# Tuning a minibinder against a bifunctional DNA primase/polymerase

The target is the bifunctional DNA primase/polymerase of Segniliparus rotundus.

Target sequence: MSHSAAPAYNEWVFCASCSARLPDSESARGRPRRFCSPKCRTRAWRERDGLPWELAKLDRWCRRVGKRPYTIDGRPASSADPGTWSSYAAASRSKFGHGVGVMLGDGLGCWDIDHCLQGGRLAPWARQALSLVGDPVFVERSLSGDGLHVFVRADPAPGWRQGGVEFSSSGHFIAVTGHAVSLDELARGAA

Starting binder: MAEEELEERRFELADGSTKTVPVPADLDEEFVKRAGALILAQRYGLSAEDQERLREQLEEEFR

This is the structural model for those sequences.
Amino acid sequence: MSHSAAPAYNEWVFCASCSARLPDSESARGRPRRFCSPKCRTRAWRERDGLPWELAKLDRWCRRVGKRPYTIDGRPASSADPGTWSSYAAASRSKFGHGVGVMLGDGLGCWDIDHCLQGGRLAPWARQALSLVGDPVFVERSLSGDGLHVFVRADPAPGWRQGGVEFSSSGHFIAVTGHAVSLDELARGAA
Amino acid sequence: MAEEELEERRFELADGSTKTVPVPADLDEEFVKRAGALILAQRYGLSAEDQERLREQLEEEFR
Repeated sequence: MSHSAAPAYNEWVFCASCSARLPDSESARGRPRRFCSPKCRTRAWRERDGLPWELAKLDRWCRRVGKRPYTIDGRPASSADPGTWSSYAAASRSKFGHGVGVMLGDGLGCWDIDHCLQGGRLAPWARQALSLVGDPVFVERSLSGDGLHVFVRADPAPGWRQGGVEFSSSGHFIAVTGHAVSLDELARGAA
Repeated sequence: MAEEELEERRFELADGSTKTVPVPADLDEEFVKRAGALILAQRYGLSAEDQERLREQLEEEFR
């Protein structure tokens, strides 16, 4: 049985697909091991954007034009209307717009942290901030490239903002870039 | 992530009660300005009103 609590997701002590614990992982050496089985690797390969199952399984996906959500058919989508959302697979196959994004909620939240990368490294304030965000599900560079989206498990709540940092866990659409990063590598400057 | 050293601090909440909140032992002034109260409030389940009280108390350390 996997442990009920895990260290930070970016350490990959758990299978990226099914969350099973990976005993004796060699993940810090060149090609990190991310999957407990070929079945889980194959499922992740089919998604190919490096997204964990926890995000890819959701039926909360939309296309986007910039940061605005659209249905897979190119009509405006709404965070208030689940009928405008799709599976990850359907959103990925659609050619409308610039890419995909996800509607936060149902246990999924996201930190949107602007201007936290300086020279490919976390700024000192950002290291302190990110040490406190808990066990991230997925971390990626934002559309601007100098910020981060840090996806976490969180109960739905109204969004919050301070300075260049925002947290949302309901009623909010966030672009998903697929530019996955490792917080440990950013902290060491090996971006 | 590299571990951040935390220390417990007591903060007065909006209703006059207190709560012990683990915070970084060596608070970064820019962290406090940009995100400190928000991240701590979300991490430890504080309301928006309590977040504002926390922000004021954290910023007092930096005048």

Every structure and outcome here is a computer prediction, and none has been measured in the laboratory.

## Candidate 1: F31W

Phe31, in the binder's first helix, rests against the target's Trp125, Gln128, Ala129 and Leu132. What happens with a larger aromatic ring?

Result: The candidate comes out far behind its parent, the starting design, in the prediction and is dropped. Trp31 loses Leu132 while keeping the other partners, which suggests that the bulkier ring cannot settle as well against this target helix.

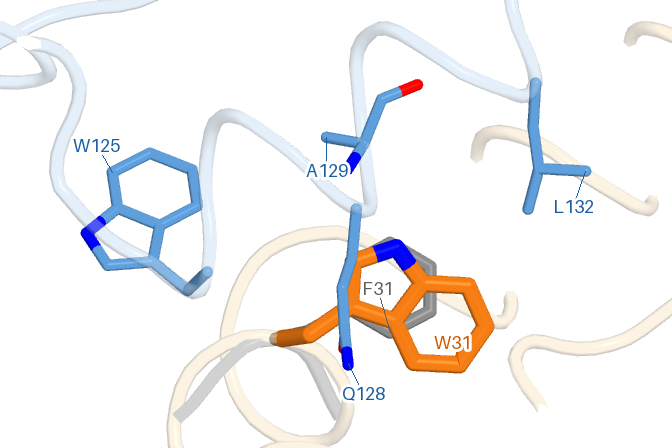
F31W beside target Trp125, Gln128, Ala129 and Leu132, with the old side chain gray, the new one orange and target residues blue. Each close-up shows one of several predicted models, with close polar atoms joined by dashes; the discussion ignores those that don't recur across predictions.

## Candidate 2: A2I/D26E/A48R

The binder's loop residue Ala2 grazes target Arg127, Ser131 and Asp184, and Asp26, in another loop, makes a backbone hydrogen bond to target Gln128. Ala48, in the third helix, brushes target Trp160. How do longer side chains fare?

Result: This candidate comes out ahead and becomes the parent. Ile2 nestles against target Arg127, Leu130, Ser131, Leu183 and Ala187, partly displacing binder Met1. Glu26 keeps the backbone bond, while Arg48 lies against Trp160 and hydrogen-bonds to the target backbone at Gly159. Covering a largely hydrophobic patch and reaching an exposed loop could both help, but the credit cannot be divided.

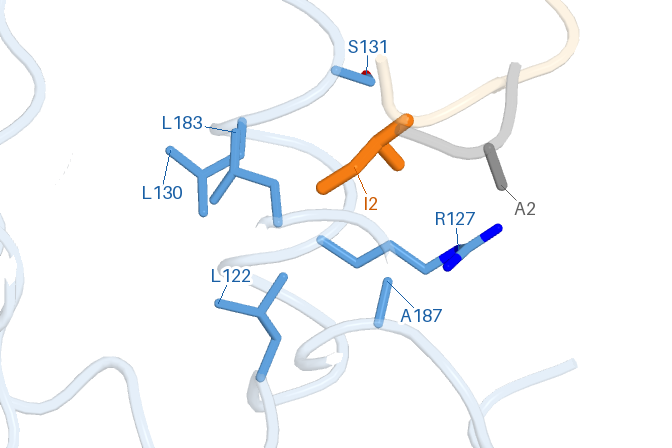
A2I beside target Leu122, Arg127, Leu130, Ser131, Leu183 and Ala187.

## Candidate 3: R34Q/L38Y/L46K

Arg34, in the binder's first helix, leans on target Trp125. Leu38, in the second, sits among target Trp111, Trp160, Arg161, Gln162 and Val165, and loop residue Leu46 skims Trp160. What do these three changes do?

Result: The prediction puts them far behind, so the parent stays. Gln34 keeps Trp125 and bonds to the target backbone at Gly164, but Tyr38 retains only Trp160 and Gln162, and Lys46 finds no lasting partner. Backbone bonds from binder positions 32, 33 and 38 to Gln162 disappear. Tyrosine may be too large for this site, though it is not tested alone.

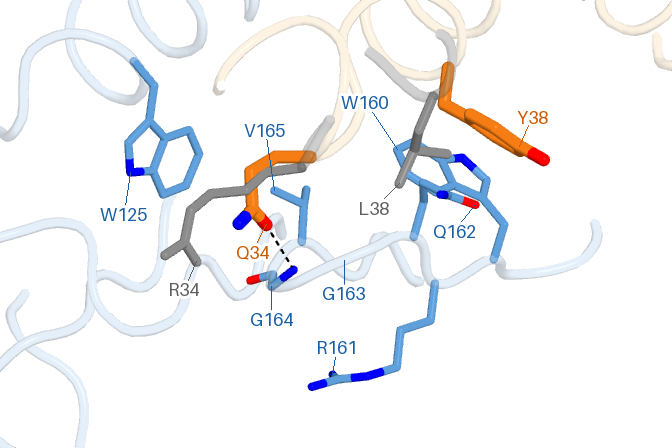
L38Y and R34Q beside target Trp125 and the stretch from Trp160 to Val165.

## Candidate 4: E3F

Glu3, in the binder's opening loop, only brushes target Arg127. What does an aromatic ring do here?

Result: The candidate comes out level with the parent and is not kept. Phe3 spreads across target Leu122, Arg127, Leu130, Ser131, Leu183, Leu186 and Ala187, but binder Ile2 gives up Arg127, Ser131 and Leu183. The neighbors appear to compete for one patch.

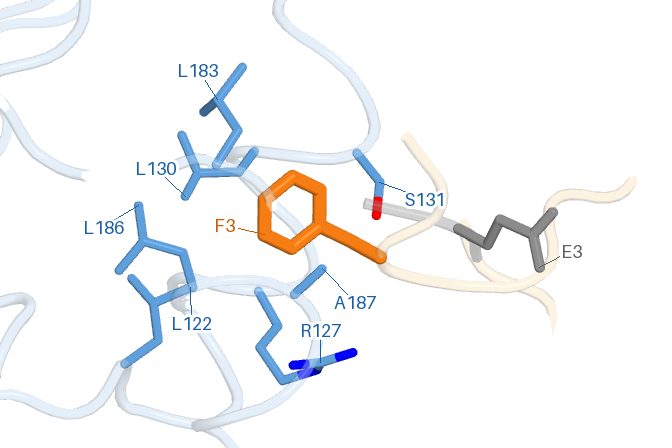
E3F beside target Leu122, Arg127, Leu130, Ser131, Leu183, Leu186 and Ala187.

## Candidate 5: I2N/R48L

Binder Ile2 covers the patch around target Leu130 and Leu183, while Arg48 meets target Trp160 and the Gly159 backbone. What if the first turns polar and the second hydrophobic?

Result: The pair falls behind in the prediction and is discarded. Asn2 merely grazes target Ser131, and Leu48 keeps Trp160 but has no side-chain donor for Gly159. Either loss could account for the decline.

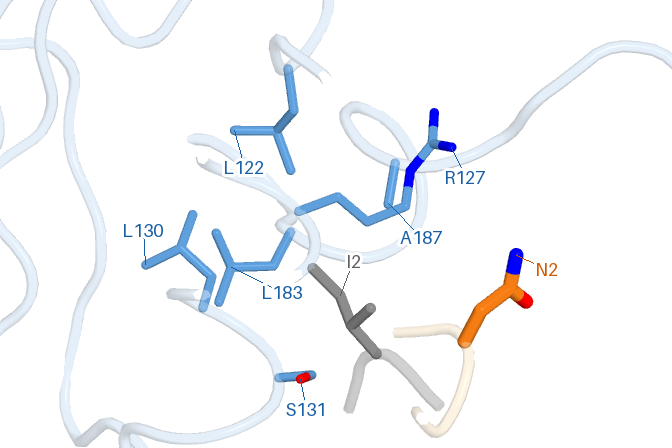
I2N beside target Leu122, Arg127, Leu130, Ser131, Leu183 and Ala187.

## Candidate 6: L40A

Leu40, in the binder's second helix, touches only target Leu132. How does trimming it to a methyl group fare?

Result: It comes out behind, and the parent stands. Ala40 no longer reaches the target, and binder Val32 and Leu38 lose their backbone bonds to target Gln162. Leucine probably both covers Leu132 and helps position its own helix.

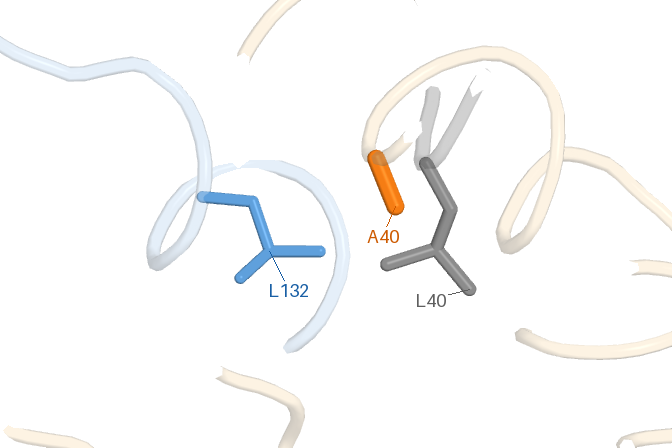
L40A beside target Leu132.

## Candidate 7: E4V/Q42K

The binder's loop residue Glu4 hydrogen-bonds to target Gln128 and touches Ser131. Gln42, in the second helix, lies against target Trp111 and Phe167. What follows when both change?

Result: The prediction places this candidate ahead, making it the new parent. Val4 keeps Ser131 but gives up the hydrogen bond, and Lys42 adds target Trp160 to its aromatic neighbors. Binder Arg48 and Gln51 gain bonds to the target's Pro158 backbone and Gln162, respectively, while Val32 and Lys33 lose theirs to Gln162. Lysine's long chain and positive charge plausibly suit aromatic rings, although Val4 may also contribute.

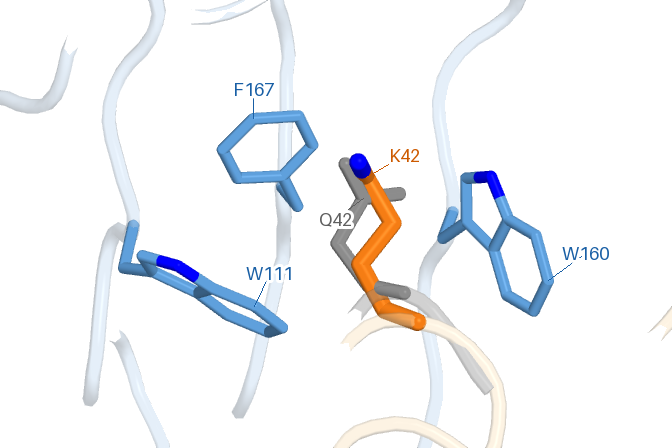
Q42K beside target Trp111, Trp160 and Phe167.

## Candidate 8: R34E

In this parent, binder Arg34 touches target Trp125 and shares a backbone-to-backbone bond with target Gly163. Does its charge matter?

Result: The prediction is essentially unchanged, and Arg34 stays. Glu34 keeps Trp125 but loses the Gly163 bond. Binder Val32 and Lys33 regain their bonds to target Gln162 as Gln51 loses its own. The Trp125 contact seems not to need a positive charge.

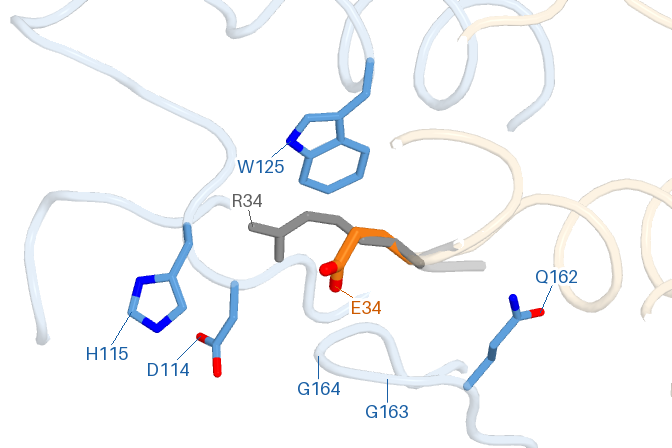
R34E beside target Asp114, His115, Trp125, Gln162, Gly163 and Gly164.

## Candidate 9: R34Y/L38I

Binder Arg34 still meets target Trp125 and Gly163, and Leu38 contacts target Trp111, Trp160, Arg161 and Gln162. How do a ring and a differently branched side chain compare?

Result: They come out even with the parent and are not carried forward. Tyr34 keeps only Trp125. Ile38 holds leucine's partners, adding target Val165 and a backbone bond to Gln162. An aliphatic residue of the same size appears to fit, though the two changes could offset each other.

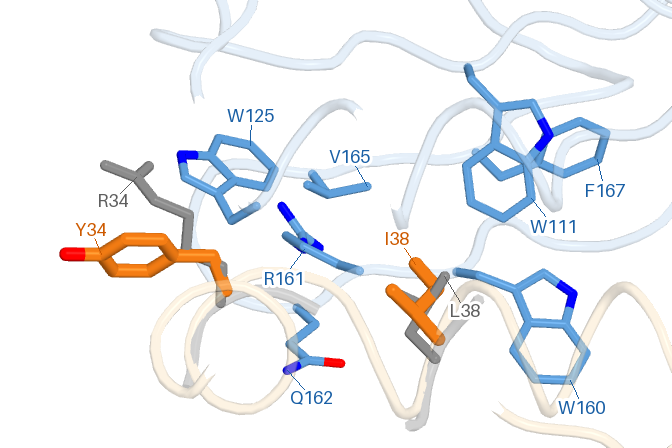
L38I and R34Y beside target Trp111, Trp125, Trp160, Arg161, Gln162, Val165 and Phe167.

## Candidate 10: A41F

Ala41, in the binder's second helix, sits against target Trp160. What happens with a phenyl ring there?

Result: This change lands far behind and is dropped. Phe41 makes no stable contact with the target, and binder Arg48 loses its bonds to the target backbone at Pro158 and Gly159. There is probably too little room for a ring, which then disturbs the fit along this loop.

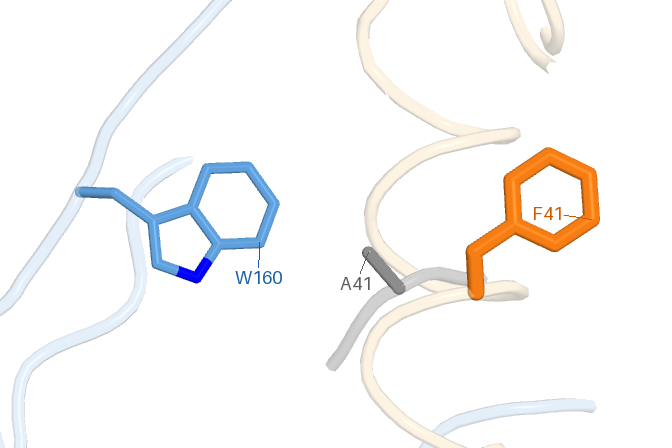
A41F beside target Trp160.

## Candidate 11: I39V

Ile39, also in the binder's second helix, contacts target Trp111, Ala129 and Leu132. What difference does one less carbon make?

Result: Valine comes out ahead in the prediction, and this candidate becomes the parent. Val39 keeps the same partners, so its own contacts do not explain the gain. Binder Val32 and Lys33 recover their backbone bonds to target Gln162, while Gln51 and Arg34 each lose a bond. The smaller side chain may let the helix seat more comfortably.

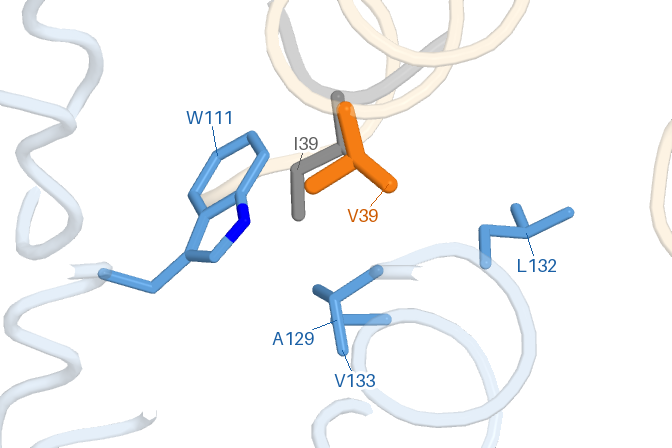
I39V beside target Trp111, Ala129, Leu132 and Val133.

## Candidate 12: L40S

Binder Leu40 still rests on target Leu132. How does a small polar residue fare in its place?

Result: Serine finishes far behind, so Leu40 stays. Ser40 only grazes Leu132. Together with the alanine result, this suggests that the position needs hydrophobic bulk.

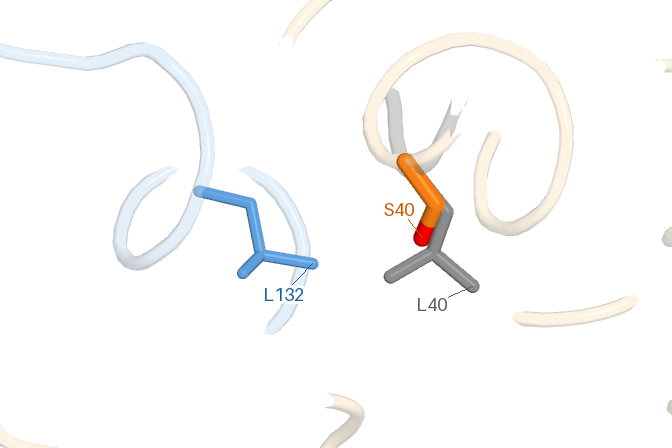
L40S beside target Leu132.

## Candidate 13: L6K/L27P

Leu6, in the binder's first strand, has no lasting target contact, and loop residue Leu27 skims target Gln128. What do changes at this fringe do?

Result: The candidate is neither ahead nor behind, and the parent remains. Lys6 hydrogen-bonds to target Ser131 and touches Leu132, while Pro27 still skims Gln128. The new contacts may be too exposed to add much, or proline may cancel their benefit.

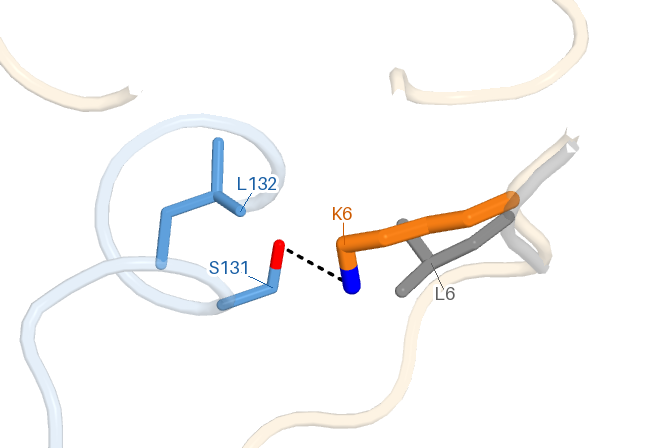
L6K beside target Ser131 and Leu132.

## Candidate 14: V32L/L38I

Val32, in the binder's first helix, bonds through its backbone to target Gln162. Leu38 does too, from its place among target Trp111, Trp160, Arg161 and Val165. What comes of these two conservative changes?

Result: They come out far behind and are discarded. Both backbone bonds survive, but Ile38 misses Val165 and binder Lys42 loses Trp160. These modest losses hardly explain so large a drop. Since Ile38 was tolerated in candidate 9, Leu32 is a suspect, but that candidate had a different parent and a different accompanying change.

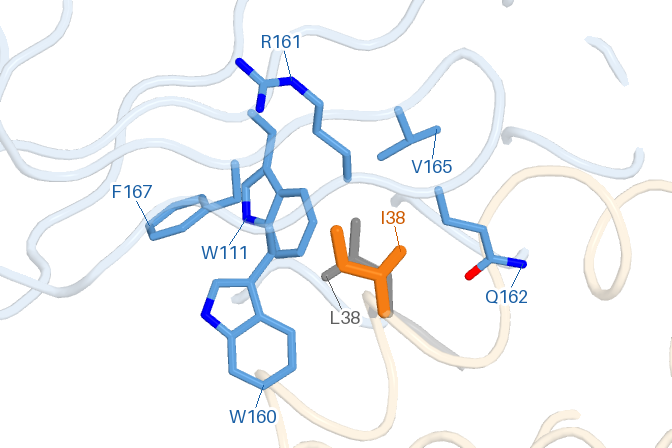
L38I beside target Trp111, Trp160, Arg161, Gln162, Val165 and Phe167.

## Candidate 15: R34E

With Val39 in the parent, binder Arg34 touches only target Trp125. How does charge reversal fare in this setting?

Result: Again the prediction shows a tie, and Arg34 is retained. Glu34 keeps Trp125 and bonds to the backbone of target Gly164 through both its side chain and its own backbone. Such bonds may simply replace bonds to water.

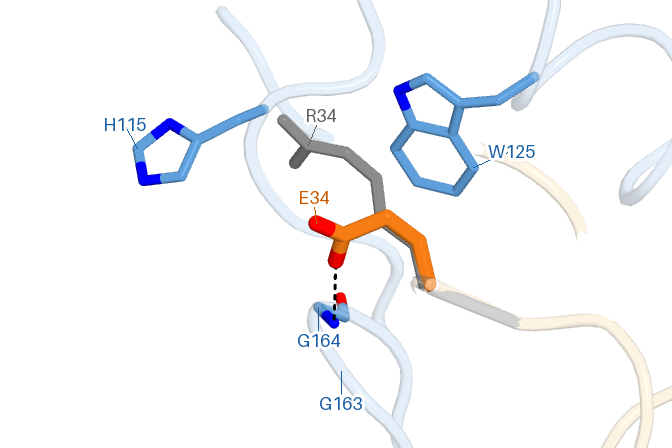
R34E beside target His115, Trp125, Gly163 and Gly164.

## Candidate 16: A37R/S47D

Ala37, in the binder's second helix, makes a backbone bond to target Gln162, and loop residue Ser47 brushes target Trp160. What happens when both become charged?

Result: The prediction leaves this pair far behind, and the parent stands. Arg37 keeps the bond, contacts Trp160 and Gln162, and bonds to the target backbone at Arg161. Asp47 has no stable partner, and binder Arg48 loses its bond to target Pro158. Arginine might crowd the site, or aspartate might divert Arg48, but the contacts do not settle the cause.

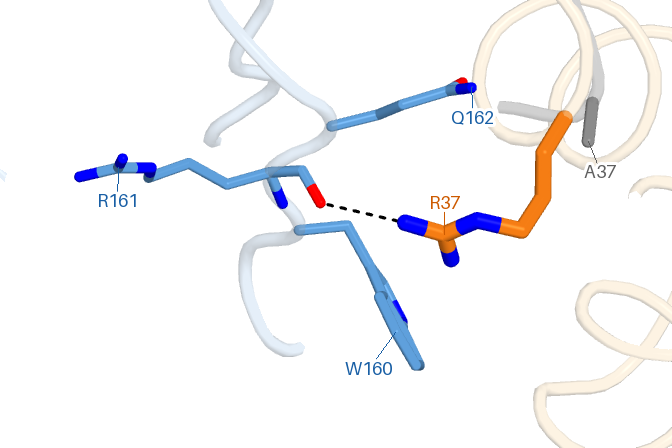
A37R beside target Trp160, Arg161 and Gln162.

## The resulting design

The best design overall is candidate 11, which carries A2I/E4V/D26E/I39V/Q42K/A48R. It comes out far ahead of the starting binder, with a confidently predicted interface.

Final sequence: MIEVELEERRFELADGSTKTVPVPAELDEEFVKRAGALVLAKRYGLSREDQERLREQLEEEFR

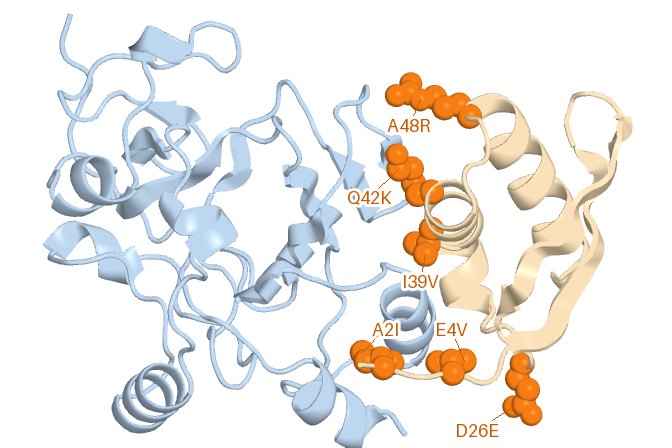
The final complex, with the target pale blue, the binder pale orange and side chains that differ from the start as orange spheres.

## What this target wants from a binder

The predictions favor closely fitted hydrophobic side chains along the target helix bearing Trp125, Ala129 and Leu132. On the binder, that means phenylalanine over tryptophan at 31, valine over isoleucine at 39, and leucine over alanine or serine at 40.

Around target Trp111, Trp160 and Phe167, they favor an aliphatic residue at binder position 38 and a small one at 41. The best design also has long, positively charged Lys42 and Arg48 there, backbone bonds to target Gln162, and Ile2 covering the separate patch at target Leu130 and Leu183. Support for those three side chains comes only from combined changes.

Binder position 34 accepts either charge, and a second hydrophobic residue beside Ile2 brings no predicted gain. The predictions argue against added bulk at 31 and 41 and, less certainly, at 32, 37 and 38. Extra contacts alone are a poor guide, since several candidates gain them without coming out ahead.